# Nanobody substitutions against a YgjP-like metallopeptidase domain-containing protein

Target, a YgjP-like protein from Alphaproteobacteria (possibly one domain of it): MFLRAGKKTLPDHIEIQTGASAVRIRLKANPRAQRYLLRLPADRSGPVLTVPKGGDLARAERFARQHIDWLIERLQDRADHVTFLPGEIVPLRGEDHVIVPTGKLRGLITLGRNDAGLPALFVPGAEDHIPRKVTTWLKEQARADLSARTTLHAATIGKKVAAISIRDTTSRWGSCASNGRLSFSWRLILAPTEILDYVAAHEVAHLKEMNHSARFWRLCEQLAPQTPKARVWLKQNGVRLHGYG

Starting nanobody (VHH): EVQLVESGGGVVQPGRSLRLSCAASGFTISDYEMHWVRQAPGKGLEWIGNINQRGRISYNPSLKSLVTISRDDSTNTLYLQMNSLRAEDTAIYYCARGGEDLGIEDSKPYLDYWGKGTLVTVSS

The site has two parts. The nanobody's CDR3 loop pairs backbone to backbone with the target strand running from Leu37 to Leu40, reaching nearby Arg35 and Trp70 as well. CDR1 and CDR2 meet a charged helical face bearing the target's Glu73, Arg74 and Asp77. Residues are numbered sequentially along each chain, without an antibody numbering scheme.

All structures and effects on binding here are computed predictions, not laboratory measurements. Each candidate is made from, and compared with, the incumbent, the best design so far.

1. Q: What does Arg54Ala + Ser58Pro do? In CDR2, Arg54 packs against the target's Asp77 and His81 and hydrogen-bonds to both, while Ser58 only grazes target Glu73. A: Predicted binding is much weaker, and no reliable bound arrangement emerges. Alanine cannot make arginine's side-chain hydrogen bonds, and proline may distort the backbone, so either could be responsible.

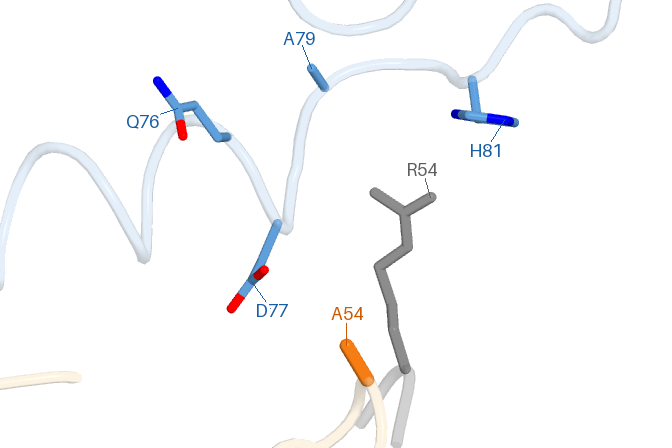
Arg54Ala is shown with the old side chain in gray, the new one in orange, and target Gln76, Asp77, Ala79 and His81 in blue. Here and below, any dashes link polar atoms that lie close in one sampled model; the text follows the consensus of the predictions, so the two can differ.

2. Q: How does Ile104Phe + Asp106Trp fare? In CDR3, Ile104 shares a backbone hydrogen bond with target Leu38 and rests against Leu38, His67 and Trp70. Asp106 forms a salt bridge with target Arg35. A: The candidate comes out far behind in the prediction, with its placement uncertain. Crowding by the rings or loss of the charge pair could explain this.

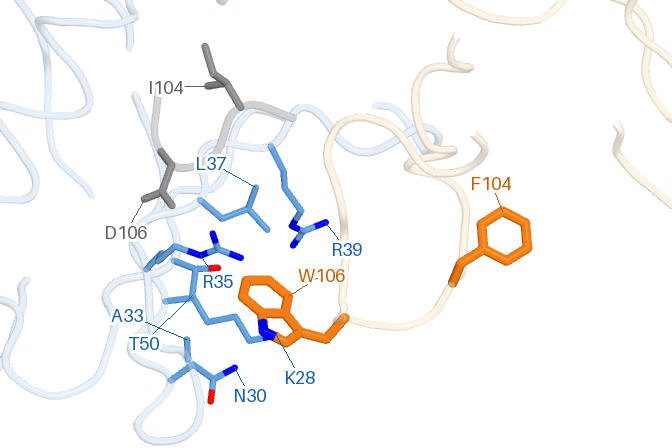
Ile104Phe + Asp106Trp is overlaid on the earlier pose near target Arg35, Leu37 and Arg39.

3. Q: What follows from Gly103Leu? This CDR3 glycine lightly brushes the target's Leu37, Leu38, Arg39 and Trp70. A: The substitution is expected to reduce affinity sharply, and the new contacts cannot be assigned. Sitting between two residues that hydrogen-bond to the target strand, this position probably needs glycine's small size or backbone freedom.

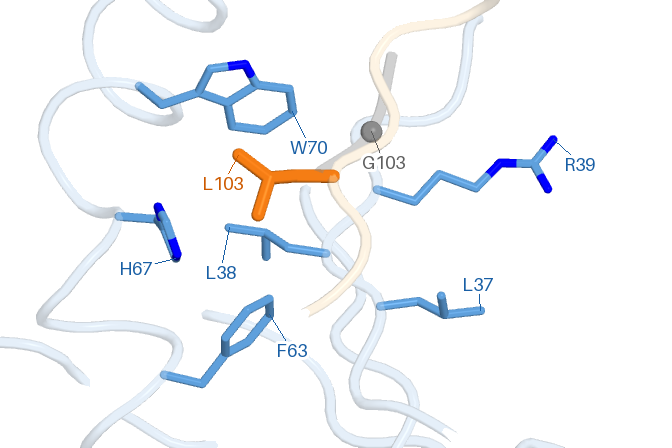
Gly103Leu appears with target Leu37, Leu38, Arg39 and Trp70.

4. Q: What is the effect of Arg56His? In CDR2, Arg56 lies against target Glu73 and forms salt bridges with it and Asp77. A: The candidate underperforms in silico and has no dependable pose. Histidine is shorter and mostly uncharged at neutral pH, so it likely suits the two acidic side chains less well.

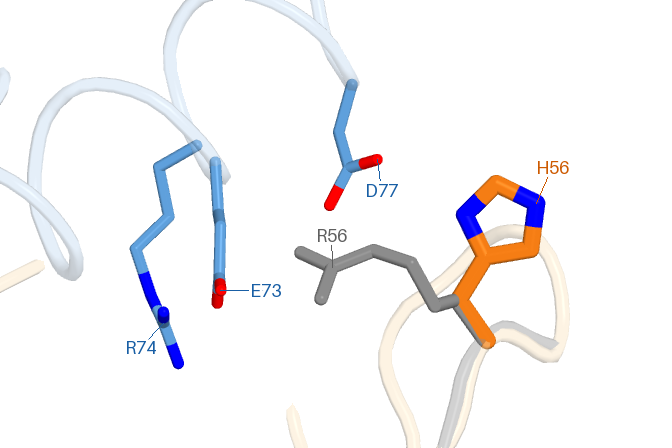
Arg56His is laid onto the earlier pose beside target Glu73, Arg74 and Asp77.

5. Q: What happens with Ile104Asn, at the CDR3 position that sits against target Leu38, His67 and Trp70? A: It is predicted to impair binding severely, leaving the complex poorly defined. Asparagine is not much smaller than isoleucine, but its polar amide is probably costly to bury against leucine and tryptophan.

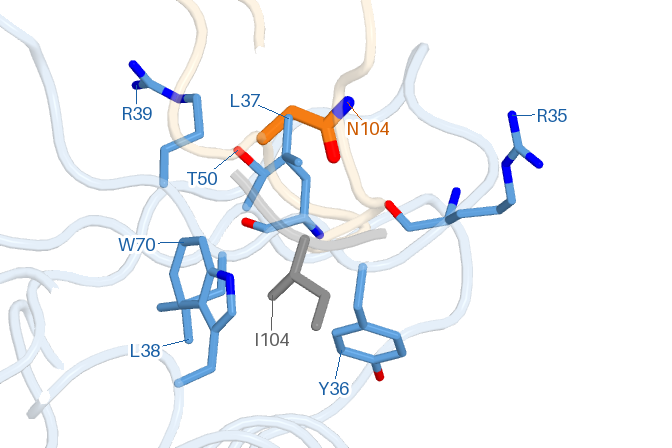
Ile104Asn is superimposed on the earlier pose near target Leu37, Leu38 and Trp70.

6. Q: How does Ile104Phe + Ser107His compare? In CDR3, Ile104 occupies that same largely nonpolar patch, and Ser107 hydrogen-bonds to target Gln66. A: Predicted binding is far weaker, with no trustworthy contacts to inspect. Both candidates carrying Phe104 fare badly, which casts suspicion on it, although neither tests it alone.

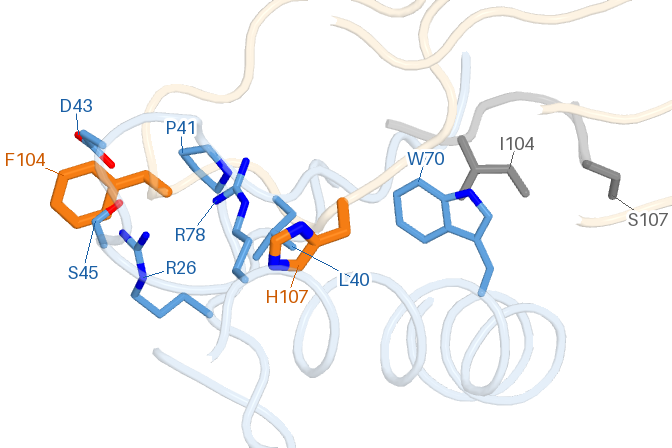
Ile104Phe + Ser107His is overlaid on the earlier pose with target Leu40, Pro41 and Trp70.

7. Q: What does Ile104Trp do by itself, replacing the CDR3 side chain that meets target Leu38, His67 and Trp70? A: It underperforms greatly in silico, and the nanobody cannot be placed with confidence. Together with the asparagine and phenylalanine candidates, this suggests that the patch selects for shape as well as hydrophobicity, favoring a compact aliphatic side chain.

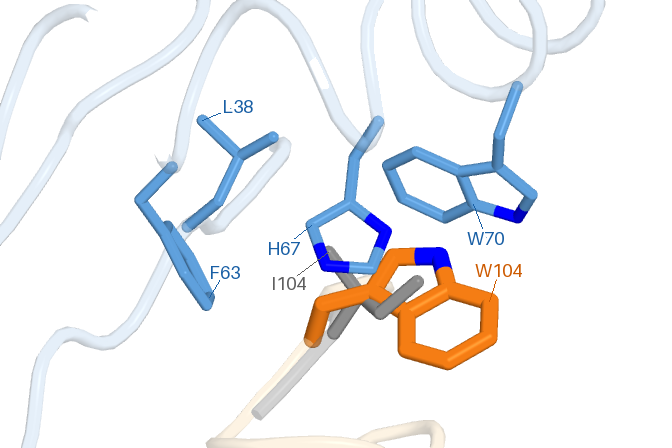
Ile104Trp is drawn with target Leu38, Phe63, His67 and Trp70.

8. Q: What comes of Tyr110Leu? This CDR3 tyrosine makes no consistent contact with the target. A: The candidate comes out far ahead in the prediction and becomes the incumbent, so Leu110 is carried forward. The leucine packs against Leu37 on the target strand. It likely extends the hydrophobic interface with a shape that fits there more readily than tyrosine's ring.

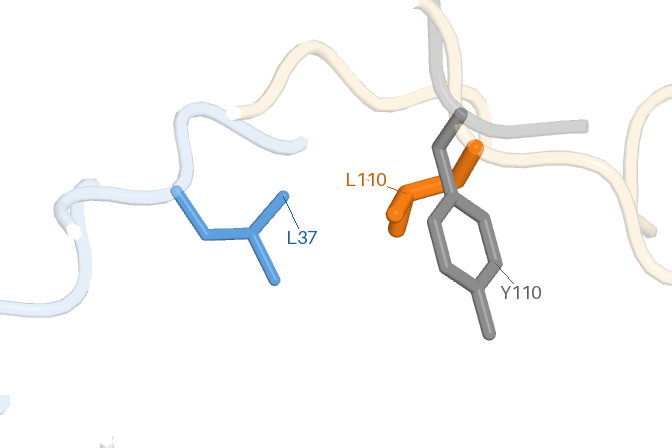
Tyr110Leu is shown beside target Leu37.

9. Q: How does Glu33Ser fare? In CDR1, Glu33 forms a salt bridge with target Arg74. A: Predicted binding is much weaker than the incumbent's, and the bound geometry is uncertain. Serine is short and neutral, so the probable cost is the loss of a charged partner for that arginine.

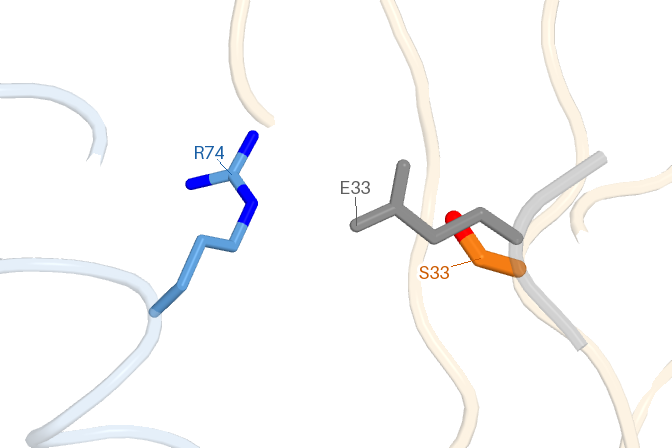
Glu33Ser appears with target Arg74.

10. Q: What about Glu33Ser + Leu102Asp? Glu33 pairs with target Arg74, while CDR3's Leu102 lies against target Trp70 and Arg74 and shares a backbone hydrogen bond with target Leu40. A: The pair is expected to reduce affinity greatly, and no clear pose results. Glu33Ser already does substantial harm alone, so this says little about Asp102.

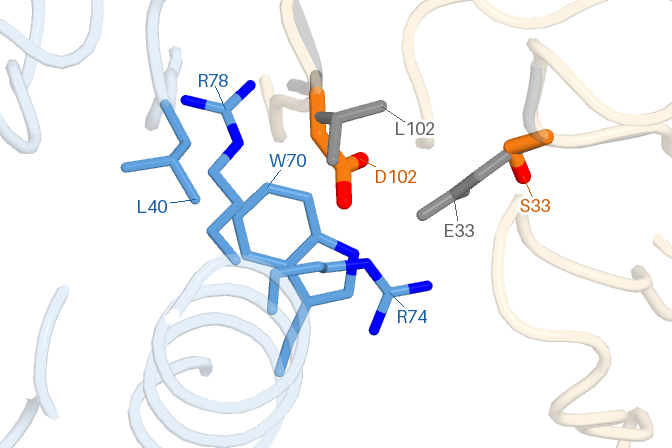
Glu33Ser + Leu102Asp is laid onto the earlier pose with target Leu40, Trp70, Arg74 and Arg78.

11. Q: What does Glu33Gly do at the CDR1 position paired with target Arg74? A: The candidate falls far behind in the prediction, without a reliable bound structure. Glycine may also loosen the loop, but the simplest inference covering both glycine and serine is that the salt bridge matters.

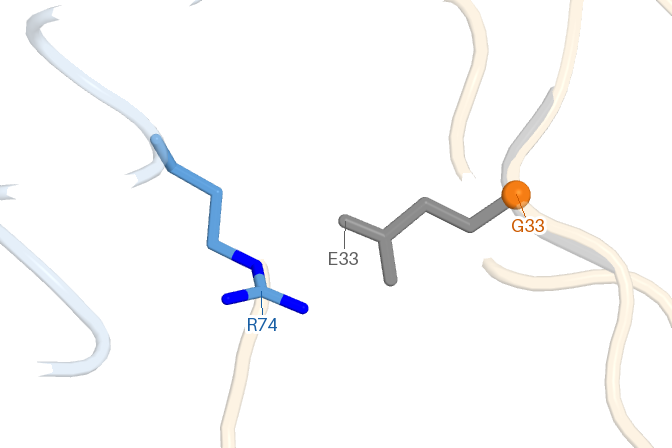
Glu33Gly is superimposed on the earlier pose next to target Arg74.

12. Q: What is the effect of Asn52Arg + Ser107Lys? CDR2's Asn52 hydrogen-bonds to target Asp77, and CDR3's Ser107 to target Gln66. A: The pair is predicted to improve binding, and both substitutions join Leu110 in the new incumbent. Arg52 forms salt bridges with target Glu73 and Asp77 and lies against target Arg74 despite their like charges. Lys107 rests on target Gln66 and makes a backbone hydrogen bond with target His67. Meanwhile, the binder's Arg56 loses its bridge to Asp77, and its Asp106 stops packing against target Arg35. Better charge pairing along the helix is a plausible reason, but neither substitution can be credited alone.

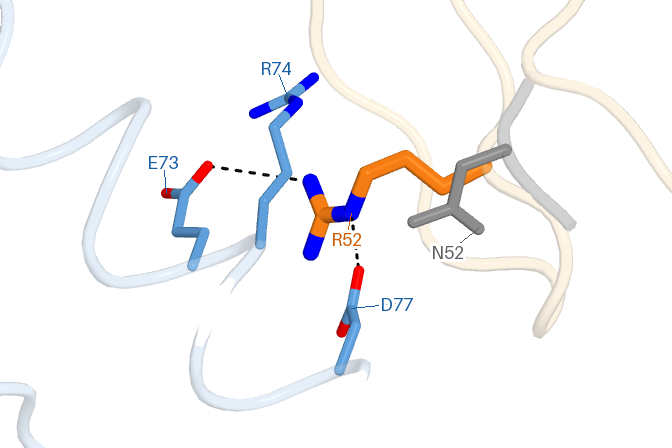
Asn52Arg is drawn with target Glu73, Arg74 and Asp77.

13. Q: How does Arg52Asn + Glu105Tyr compare? Arg52 bridges target Glu73 and Asp77, and CDR3's Glu105 leans on target Arg35. A: Predicted binding is essentially unchanged, and the incumbent stays. Asn52 hydrogen-bonds to Asp77, and Tyr105 touches target Leu37 as well as Arg35. The binder's Arg56 gains packing and a salt bridge with Glu73, while approaching the target's like-charged Arg74. These gains may offset the loss of Arg52, or that arginine may add little over asparagine.

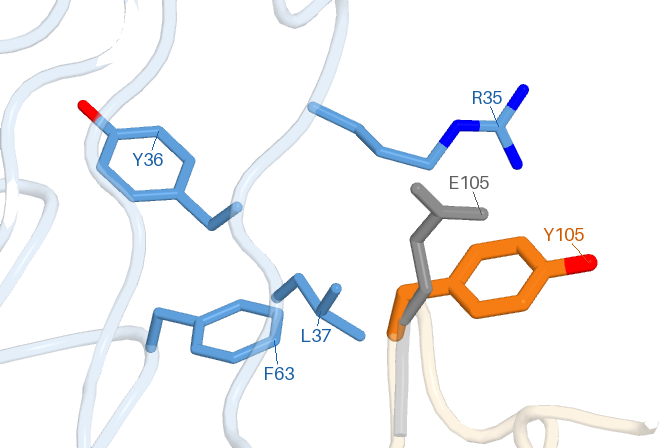
Glu105Tyr appears with target Arg35, Tyr36, Leu37 and Phe63.

14. Q: What happens with Arg52Asn + Leu102Asp? Arg52 pairs with target Glu73 and Asp77, and Leu102 sits against target Trp70 and Arg74. A: This candidate underperforms by a wide margin in silico, and its contacts are unresolved. Asn52 is tolerated in other designs, making Asp102 the likelier cause.

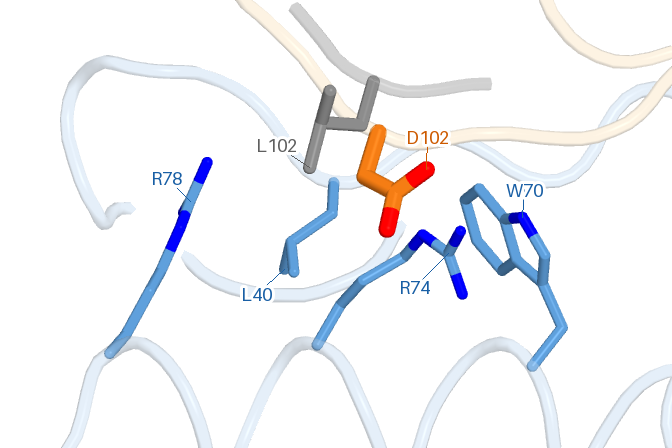
Leu102Asp is overlaid on the earlier pose among target Leu40, Trp70, Arg74 and Arg78.

15. Q: What does Arg52Lys do at the CDR2 position that bridges target Glu73 and Asp77 and touches target Arg74? A: It is expected to reduce affinity. Lys52 packs and pairs with Glu73 and stays near Arg74's positive charge, but the Asp77 bridge passes to the binder's Arg56. Lysine may bear arginine's repulsion without spanning both acids, whereas neutral asparagine reaches Asp77 and avoids that repulsion.

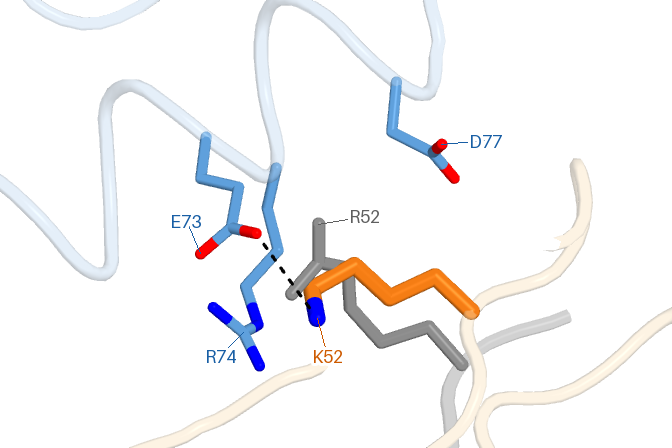
Arg52Lys is shown with target Glu73, Arg74 and Asp77.

16. Q: How does Leu102Asp fare alone, replacing the CDR3 leucine that contacts target Leu40, Trp70 and Arg74? A: Predicted binding is far weaker. Asp102 keeps the backbone hydrogen bond to Leu40 and still touches Trp70 and Arg74. However, the binder's Arg52 loses its bridge to target Glu73, and its Arg54 loses hydrogen bonds to the target backbone at Asp77 and Ala79. A carboxylate is probably costly to bury against tryptophan, even near an arginine, and may shift how CDR2 sits.

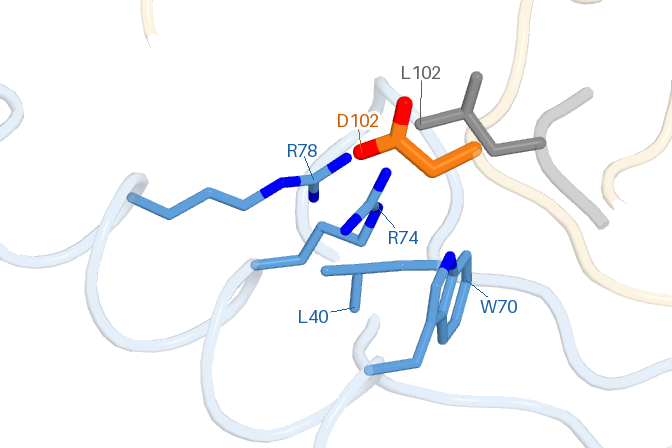
Leu102Asp is drawn with the old binder laid onto the new pose, beside target Leu40, Trp70, Arg74 and Arg78.

The best design overall is candidate 12, carrying Asn52Arg + Ser107Lys + Tyr110Leu. Its predicted binding is much stronger than that of the starting nanobody, and its interface is modelled with moderate confidence.

Final nanobody: EVQLVESGGGVVQPGRSLRLSCAASGFTISDYEMHWVRQAPGKGLEWIGNIRQRGRISYNPSLKSLVTISRDDSTNTLYLQMNSLRAEDTAIYYCARGGEDLGIEDKKPLLDYWGKGTLVTVSS

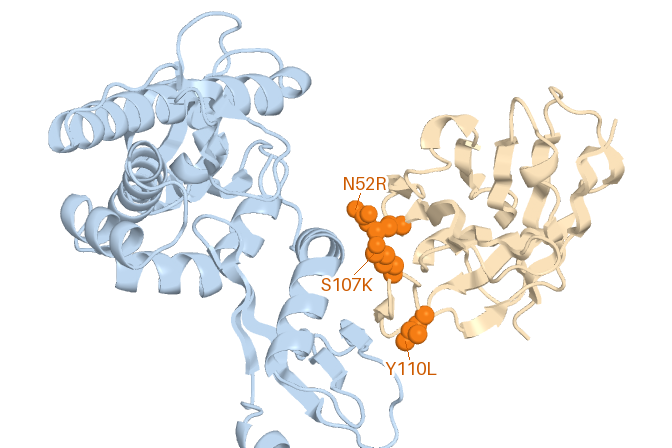
The final complex shows the target in pale blue and the binder in pale orange, with side chains that differ from the start as orange spheres.

Along the target strand, the predictions favor a CDR3 that combines backbone hydrogen bonds with medium-sized aliphatic side chains. Leu102 lies against target Trp70 and Arg74, Ile104 against target Leu38, His67 and Trp70, and Leu110 against target Leu37, with glycine kept at 103. The binder's Asp101 also pairs with target Arg39, though no candidate tests its importance.

Along the helix, they favor complementary charges and hydrogen bonds: Glu33 for target Arg74, Arg52 for target Glu73 and Asp77, and probably Arg54 for the nearby target backbone. Asn52 does about as well when accompanied by Tyr105. Lys107 fits beside target Gln66, although its separate contribution is unknown.

The predictions argue against removing the binder's acidic side chain at 33, putting aspartate at 102, adding bulk at 103, or making 104 polar or aromatic. Lysine at 52 and histidine at 56 are also disfavored, though less severely.